# A minibinder against a Berkelbacteria flavodoxin-like protein

The target is a flavodoxin-like domain-containing protein from Berkelbacteria bacterium GW2011_GWE1_39_12, or possibly one domain of it: MKSLIVYDSAFGNTKLIAEKIAVIIDAKIVQARVFKKSDLEGIELLIVGSPIRGWRPSDNTAAFLDSLNEKDLDGIKATSFDTRVKLFIHGDAMGKMANSLRSAGAEIFVEPMPFYVAGPQQSPHLLDDELEKAIEWARAIKAKV

The starting binder has 63 residues: NPYLYQVEFMDERGVADAFSDMANSPQLSKKARKEIKKMGKKAKKSDLKEAKKILRKAFEKFL

Predicted structure:
């Protein structure tokens, strides 16, 4: 299945997750800020990844999603993931992105996945086992397509 | 307070979403949710700088 990952990353953590998923599902990978609609040609599976920034998807990810018209993803299977801090109440990117993907015509075929970071606000890192979790999620995605 | 860093990056929609999430959280008391809803209405009438100030106060008081 021809697959594309579109991501944005502030500190590299979302990029690490995107790269691990891409290896497992043999996906092409593109940063949201340089995405072109021609990147969707022949794509059957789209995964979108973003940190939660300002309680929402990052600006680059939001701009990418806002560029999609209501039928641009017709016939495409999609899901989303975000990187977040473990907090009692928190913002959301994966759910909001899934809603945007659905509004553009995609089928959300697996539940969006959160990946957790911690450490200094200006240099957070992935918690232990989050890269293993990404590999497991990517294998589950691959088995379901 | 780990929530305060998030406010720096918010636009108007992020502030509105944060107030909505707090006002609907079953983990907060009914009294807290009611006050948060009131603060959210005040923030909605304010420019972004003032709305962020109101949200910071809500985060400090309830989270």
């Amino acid at each position: 299945m021809k697959s594309l990952i579109v991501y944005d990353s502030a500190f590299g953590n979302t990029k690490l997750i995107a790269e691990k998923i891409a290896v497992i599902i043999d996906a092409k990978i593109v940063q949201a800020r340089v995405f072109k609609k021609s990147d969707l040609e022949g794509i059957e599976l789209l995964i979108v990844g973003s940190p939660i920034r300002g309680w929402r998807p990052s600006d680059n990810t939001a701009a990418f999603l806002d560029s999609l018209n209501e039928k641009d993803l017709d016939g495409i299977k999609a899901t989303s993931f975000d990187t977040r801090v473990k907090l009692f109440i928190h913002g959301d990117a994966m759910g909001k992105m899934a809603n945007s993907l659905r509004s553009a015509g995609a089928e959300i075929f697996v539940e969006p996945m959160p990946f957790y970071v911690a450490g200094p606000q200006q240099s957070p890192h992935l918690l232990d086992d989050e890269l293993e979790k990404a590999i497991e999620w990517a294998r589950a995605i691959k088995a379901k397509v | 307070n780990p929530y305060l860093y998030q406010v720096e990056f918010m636009d108007e929609r992020g502030v509105a979403d944060a107030f909505s999430d707090m006002a609907n959280s079953p983990q907060l008391s009914k009294k807290a949710r009611k006050e948060i809803k009131k603060m959210g209405k005040k923030a909605k009438k304010s420019d972004l700088k003032e709305a962020k100030k109101i949200l910071r106060k809500a985060f400090e008081k309830f989270l």

The site centres on two target loops, Arg53–Gly54–Trp55–Arg56 and Leu87–Phe88–Ile89–His90. Gln121 contributes from another loop, and Asp59, Ala62, Asp66 and Lys96 from helices.

All structures and binding outcomes here are computed, and none has been checked by experiment. Each variant is built on, and compared with, the best design so far, called the reference.

## Along the two central loops

S25P replaces a binder loop serine that rests on target Ile89. Against the reference, it likely ties on binding. Proline makes no lasting contact with the target, which suggests that the serine's contribution is dispensable. The starting design remains the reference.

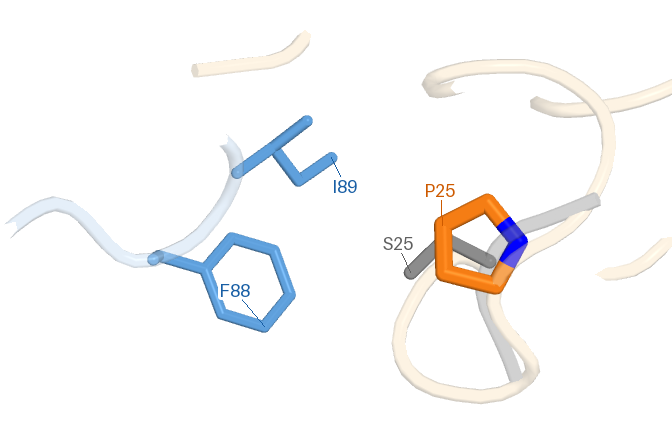
S25P beside target Phe88 and Ile89, with the old side chain gray, the new one orange and target residues blue. In every panel, a dashed line is a polar contact in that particular model; a bond that most other predictions lack is treated as absent in the text.

D17L+L63F changes binder Asp17, which forms salt bridges with target Arg56 and Lys96, and the terminal Leu63, which lies against target Phe88. The pair is predicted to reduce affinity. Leu17 touches Lys96 but cannot pair with its charge, and Phe63 moves to target Ile89, which binder Ser25 and Leu28 no longer reach. Either the lost bridges or the rearranged packing could be responsible.

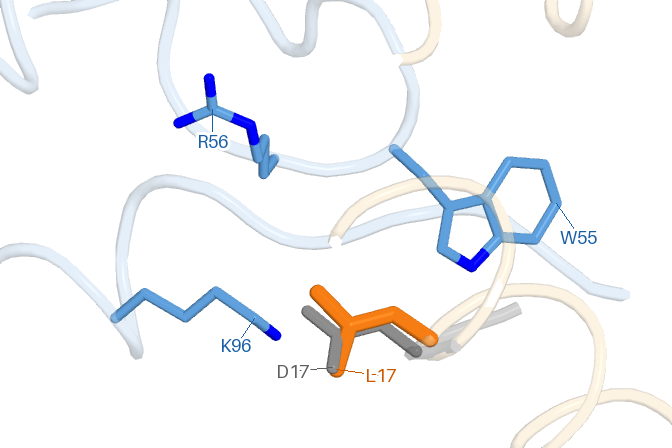
D17L with target Trp55, Arg56 and Lys96.

Q6E+R13E alters binder Gln6, hydrogen-bonded to the backbone of target Gly54 and Trp55, and binder Arg13, which sits against the like-charged target Arg56. The computed verdict is essentially no change. Glu6 keeps the backbone bonds, while Glu13 finds no steady partner, so removing the apparent repulsion brings no evident benefit.

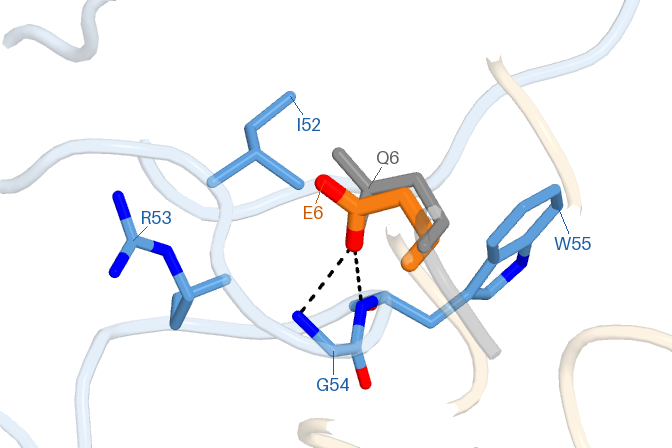
Q6E beside target Ile52, Arg53, Gly54 and Trp55.

D17G+F59L removes the binder's salt-bridging aspartate and shrinks its Phe59, which contacts target Trp55 from helix 4. Recognition is expected to deteriorate. Gly17 only grazes Trp55, and Leu59 loses steady contact. Both variants that give up the bridges have now fared worse, though lost aromatic packing or glycine's low helix propensity could also matter here.

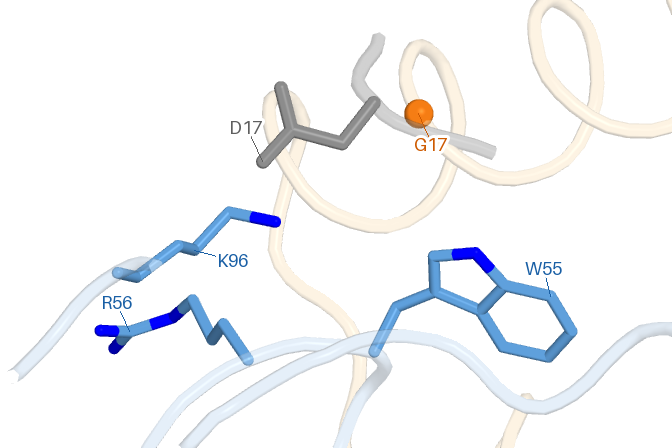
D17G with target Trp55, Arg56 and Lys96.

## Helix 1 and the face of helix 2

Y5F+R13N takes the hydroxyl off binder Tyr5, which lies on target Gln121 and Gln122, and neutralizes binder Arg13 beside target Arg56. This variant likely ties with the reference. Both new side chains keep the old packing partners, so neither the hydroxyl nor the positive charge appears essential.

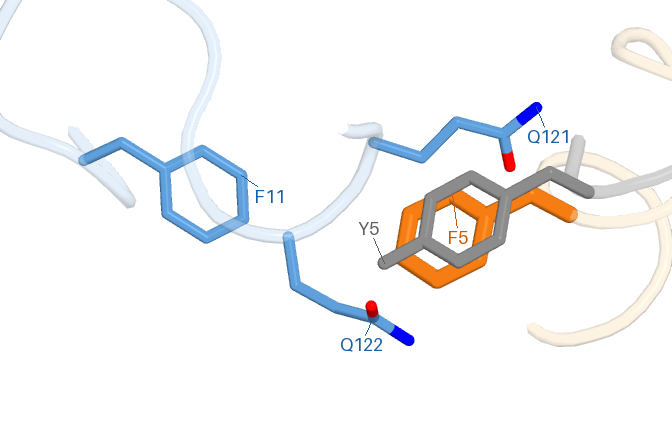
Y5F near target Phe11, Gln121 and Gln122.

Q6R+R13E puts arginine in place of the binder glutamine that bonds to the target backbone, and again reverses the charge facing target Arg56. Affinity is predicted to fall. Glu13 now forms a salt bridge with Arg56, but Arg6 abandons the backbone bonds and leans on target Val85. Since R13E is tolerated alongside Q6E, the arginine is the probable cause, perhaps being too long for this spot.

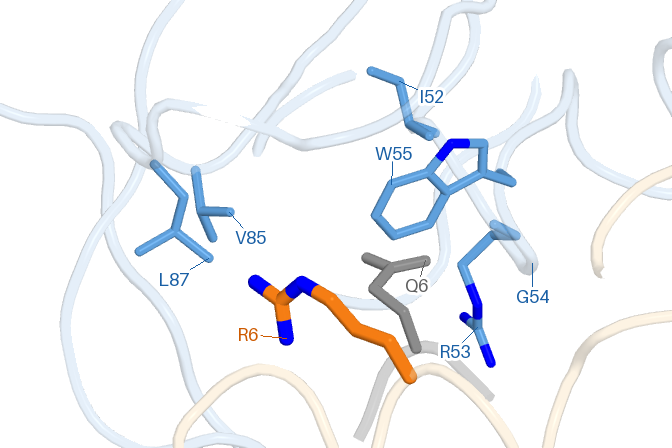
Q6R with target Ile52 through Trp55, Val85 and Leu87.

Y5H+D17Y exchanges the binder tyrosine on target Gln121 and Gln122, and the aspartate that bridges target Arg56 and Lys96. The modelled verdict is severe impairment. No reliable binding pose emerges, so there are no new contacts to read. A bulky ring replacing the bridging carboxylate is a plausible cause, but its effect cannot be separated from the histidine's.

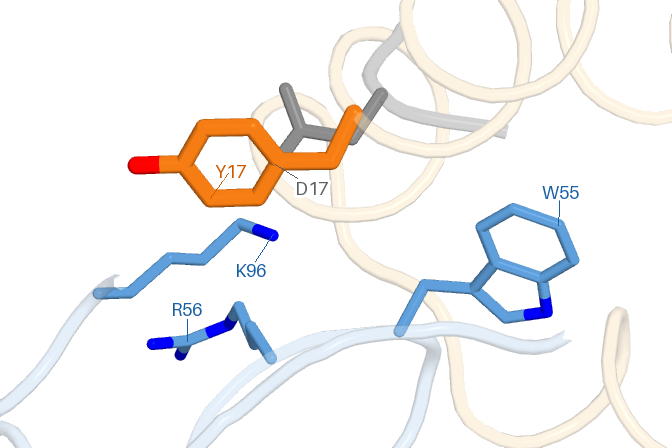
D17Y with target Trp55, Arg56 and Lys96.

## Around target Trp55 and Arg56

D11E adds one methylene to binder Asp11, a loop residue that only brushes target Arg56. Recognition is predicted to deteriorate sharply. The binder can no longer be placed with confidence, which so faint a contact does not explain. Aspartate may help shape the turn between helices 1 and 2.

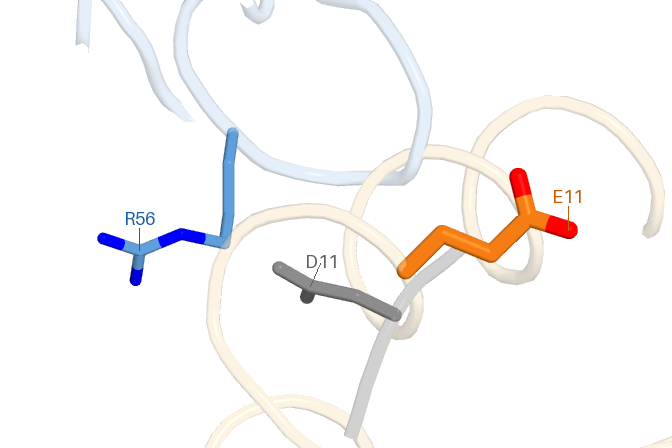
D11E near target Arg56, with the variant laid onto the reference pose.

A18R replaces a small side chain on binder helix 2 that sits against target Trp55. It likely loses on binding by a wide margin, and no dependable pose is found. Presumably the tryptophan approaches the helix too closely to leave room for a long, charged residue.

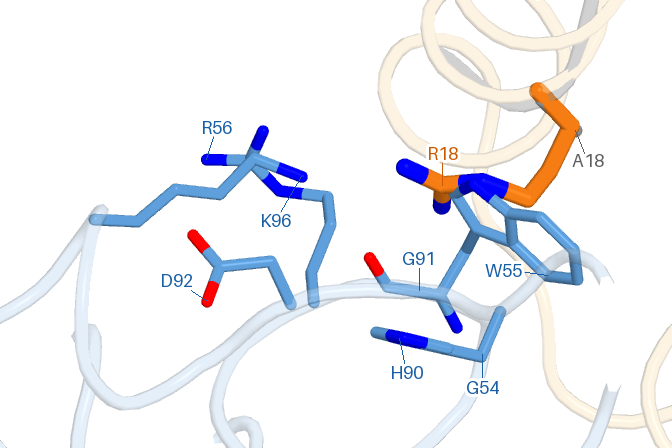
A18R superimposed on the reference pose, among target residues including Trp55, His90, Asp92 and Lys96.

Y5E+M10F changes binder Tyr5, on target Gln121 and Gln122, and binder Met10, which covers target Gly54 and Trp55. It is predicted to enhance affinity greatly and becomes the reference. Glu5 touches Gln121 and hydrogen-bonds to it through its own backbone, while Phe10 takes over the methionine's partners. Elsewhere, binder Gln27 gains a bond to the backbone of target Phe88, and binder Asp11 comes near the like-charged target Asp59. A flat, rigid ring may cover the glycine and tryptophan better than a flexible chain, although this variant does not isolate either mutation.

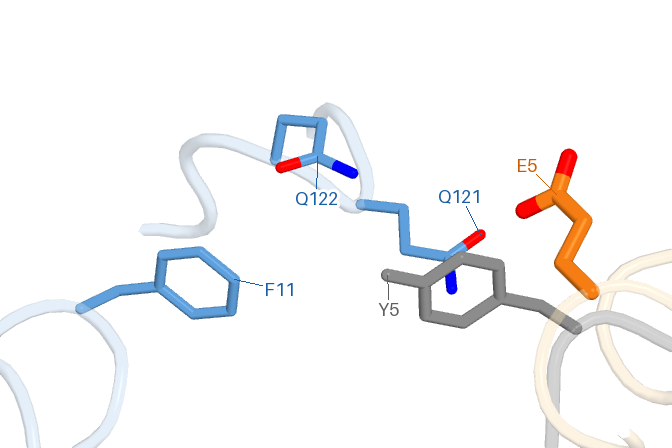
Y5E near target Phe11, Gln121 and Gln122.

## The target backbone at Phe88 and Gly54

Q27K replaces the binder glutamine that now lies against target Phe88 and bonds to its backbone. The computed verdict is improvement, and the mutation is carried forward. Lys27 keeps both interactions, binder Tyr3 adds its own bond to the Phe88 backbone, and binder Ser25 slips off target Ile89. The gain may come from better seating of this target loop, as no new salt bridge appears.

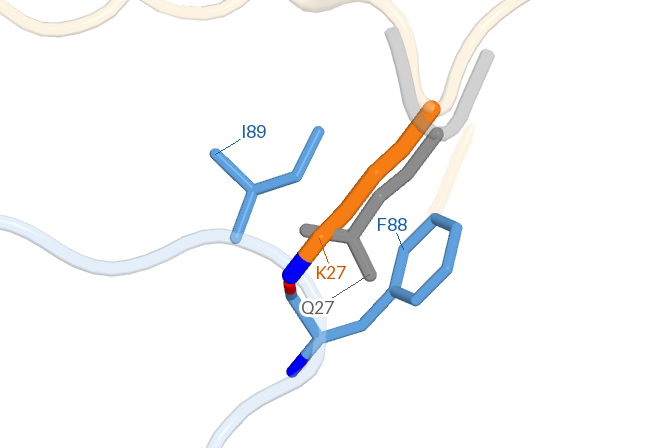
Q27K beside target Phe88 and Ile89.

Q6D+K57E+E60K shortens binder Gln6, which by now only skims target Gln121, and swaps two helix 4 charges that have no stable target contact. Recognition is expected to improve, and all three mutations join the reference. Asp6 hydrogen-bonds to the backbone of target Gly54, while Glu57 and Lys60 stay out of the interface. The restored backbone bond is the simplest explanation, but the swap could act through the binder's own fold.

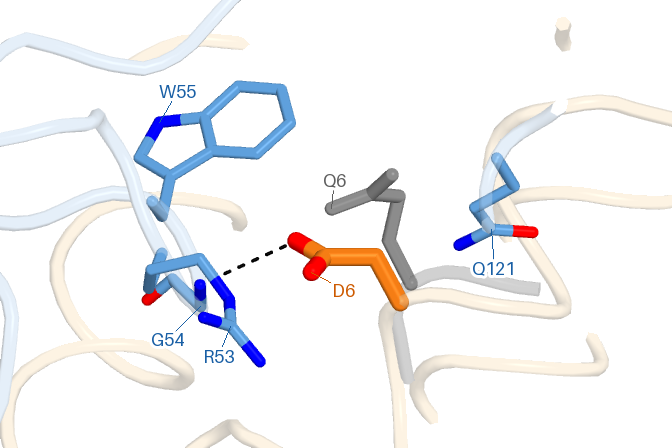
Q6D with target Arg53, Gly54, Trp55 and Gln121.

## Across the Arg53–Arg56 loop

F10V puts a small branched residue in place of the binder ring on target Gly54 and Trp55. Against the reference, it likely loses heavily on binding. Val10 reaches only Gly54. Binder Asp6 loses its backbone bond, and binder Asp21 trades its hydrogen bond to Trp55 for a salt bridge with target Lys96. The ring seems to hold the surrounding contacts in register.

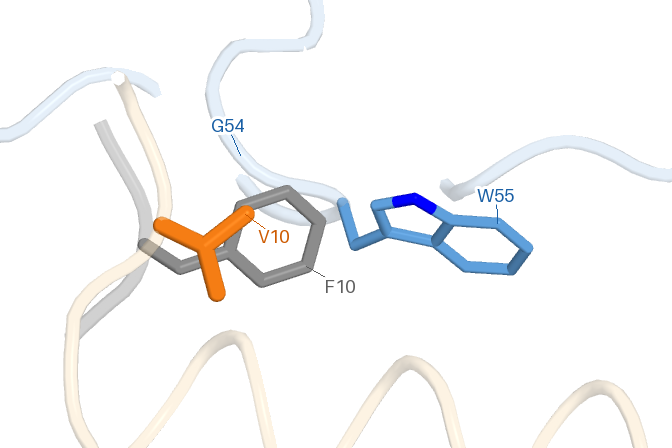
F10V against target Gly54 and Trp55.

F9A+F10V+A18L trims binder Phe9, on target Arg53, and Phe10, on target Gly54 and Trp55, while enlarging Ala18 against that same tryptophan. It is predicted to reduce affinity drastically, leaving no trustworthy pose. F10V is already very damaging alone, so little can be concluded about the other two mutations.

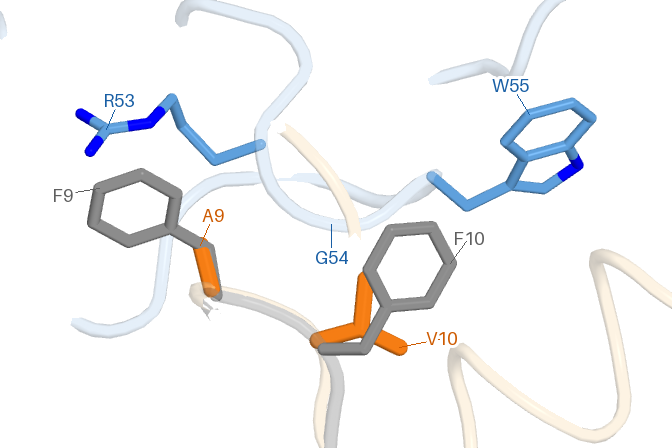
F10V and F9A laid onto the reference pose, with target Arg53, Gly54 and Trp55.

D17E lengthens the binder carboxylate that pairs with target Arg56 and Lys96. The modelled verdict is no real change, and the reference keeps aspartate. Glu17 retains both bridges and adds packing against Arg56. Given the poorer variants carrying leucine, glycine or tyrosine here, charge appears to matter more than exact length.

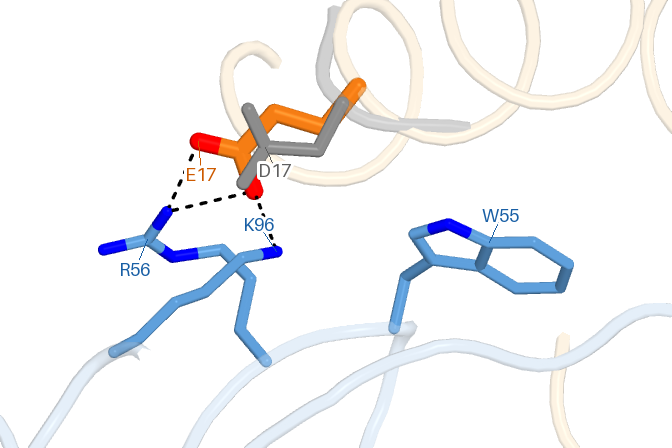
D17E with target Trp55, Arg56 and Lys96.

## The binder's N-terminal segment

Y3F removes the hydroxyl from binder Tyr3, which nestles among target Trp55, Leu87 and Ile89 and bonds to the backbone of Phe88 and Ile89. Recognition is predicted to deteriorate greatly. Phe3 touches target Val85 and His90 as well, but the backbone bonds vanish, as does the one from binder Lys27. New polar contacts, from binder Glu5 to target Gln122 and binder Asp6 to target Arg53, do not compensate. The hydroxyl probably anchors the binder to this loop.

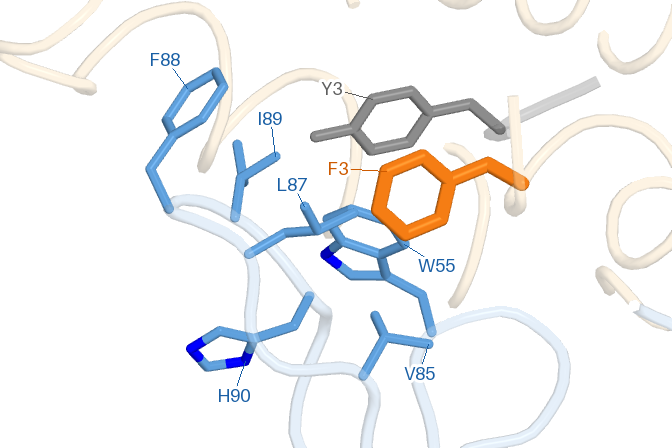
Y3F among target Trp55, Val85 and Leu87 through His90.

E5N+F9R+L28V changes binder residues that rest on target Gln121, Arg53 and Ile89, respectively. This variant likely loses on binding. Asn5 gains a hydrogen bond to Gln121, but Arg9 sets a positive charge against Arg53, and Val28 hardly reaches Ile89. Repulsion and thinner packing are both reasonable explanations.

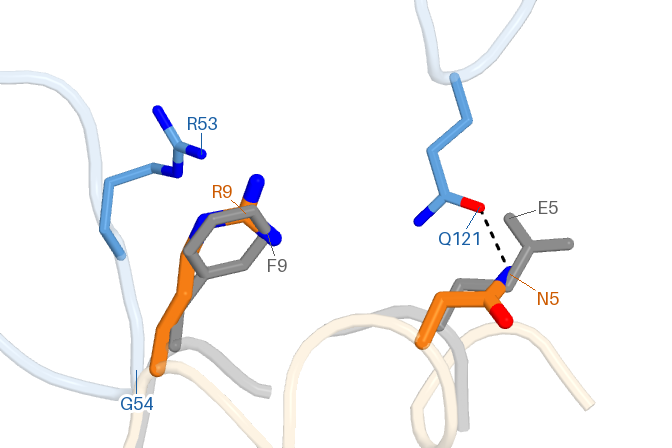
F9R and E5N with target Arg53, Gly54 and Gln121.

F10L offers an aliphatic substitute for the binder ring over target Gly54 and Trp55. Affinity is predicted to drop steeply. Leu10 still touches both residues, yet binder Pro2, Glu5 and Asp6 lose their contacts with target Leu87, Gln121 and Gly54, despite gains further along the binder. As with valine, hydrophobicity seems insufficient, and the ring's size and flatness may position the whole segment.

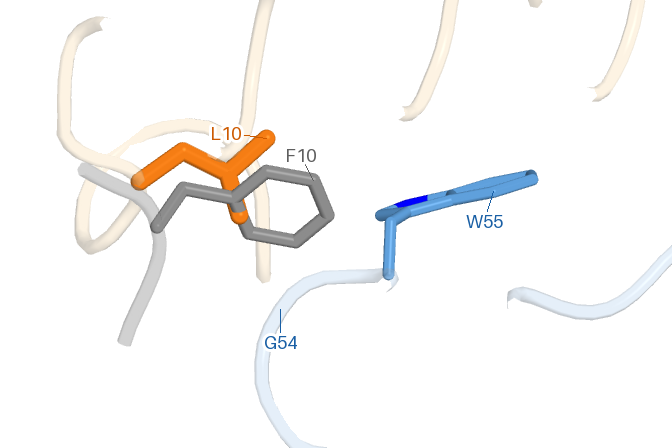
F10L against target Gly54 and Trp55.

## The whole interface

The best design carries Y5E+Q6D+M10F+Q27K+K57E+E60K. Its interface is modelled with confidence, and it is predicted to bind far better than the start.

Its sequence is: NPYLEDVEFFDERGVADAFSDMANSPKLSKKARKEIKKMGKKAKKSDLKEAKKILREAFKKFL

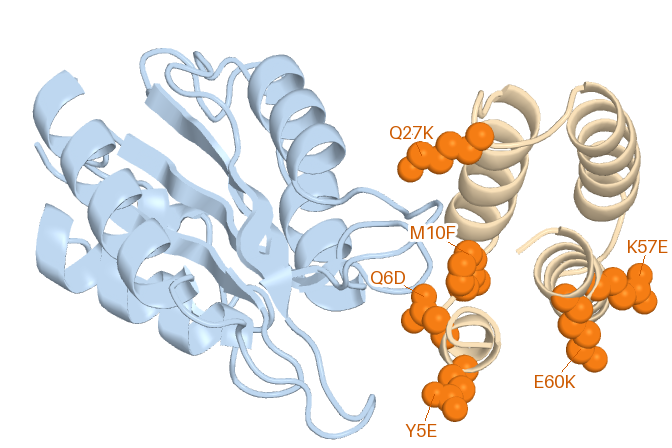
The final complex, with the target pale blue, the binder pale orange and side chains that differ from the start as orange spheres.

The predictions favor a binder that surrounds target Trp55 and hydrogen-bonds to the backbone of both central loops. The clearest preferences on the binder are phenylalanine at 10, tyrosine with its hydroxyl at 3, alanine over arginine at 18, and lysine over glutamine at 27. Aspartate is also preferred at 11, for reasons the contacts leave open.

With less certainty, because the mutations come in combinations, they favor a carboxylate at binder position 17 facing target Arg56 and Lys96, a short hydrogen-bond acceptor at 6, and substantial hydrophobic side chains at 9, 28 and 59. Binder positions 13 and 25 look tolerant. The changes to avoid are valine or leucine at 10, loss of the Tyr3 hydroxyl, glutamate at 11 and arginine at 18, and probably also a neutral residue at 17 or arginine at 6 or 9.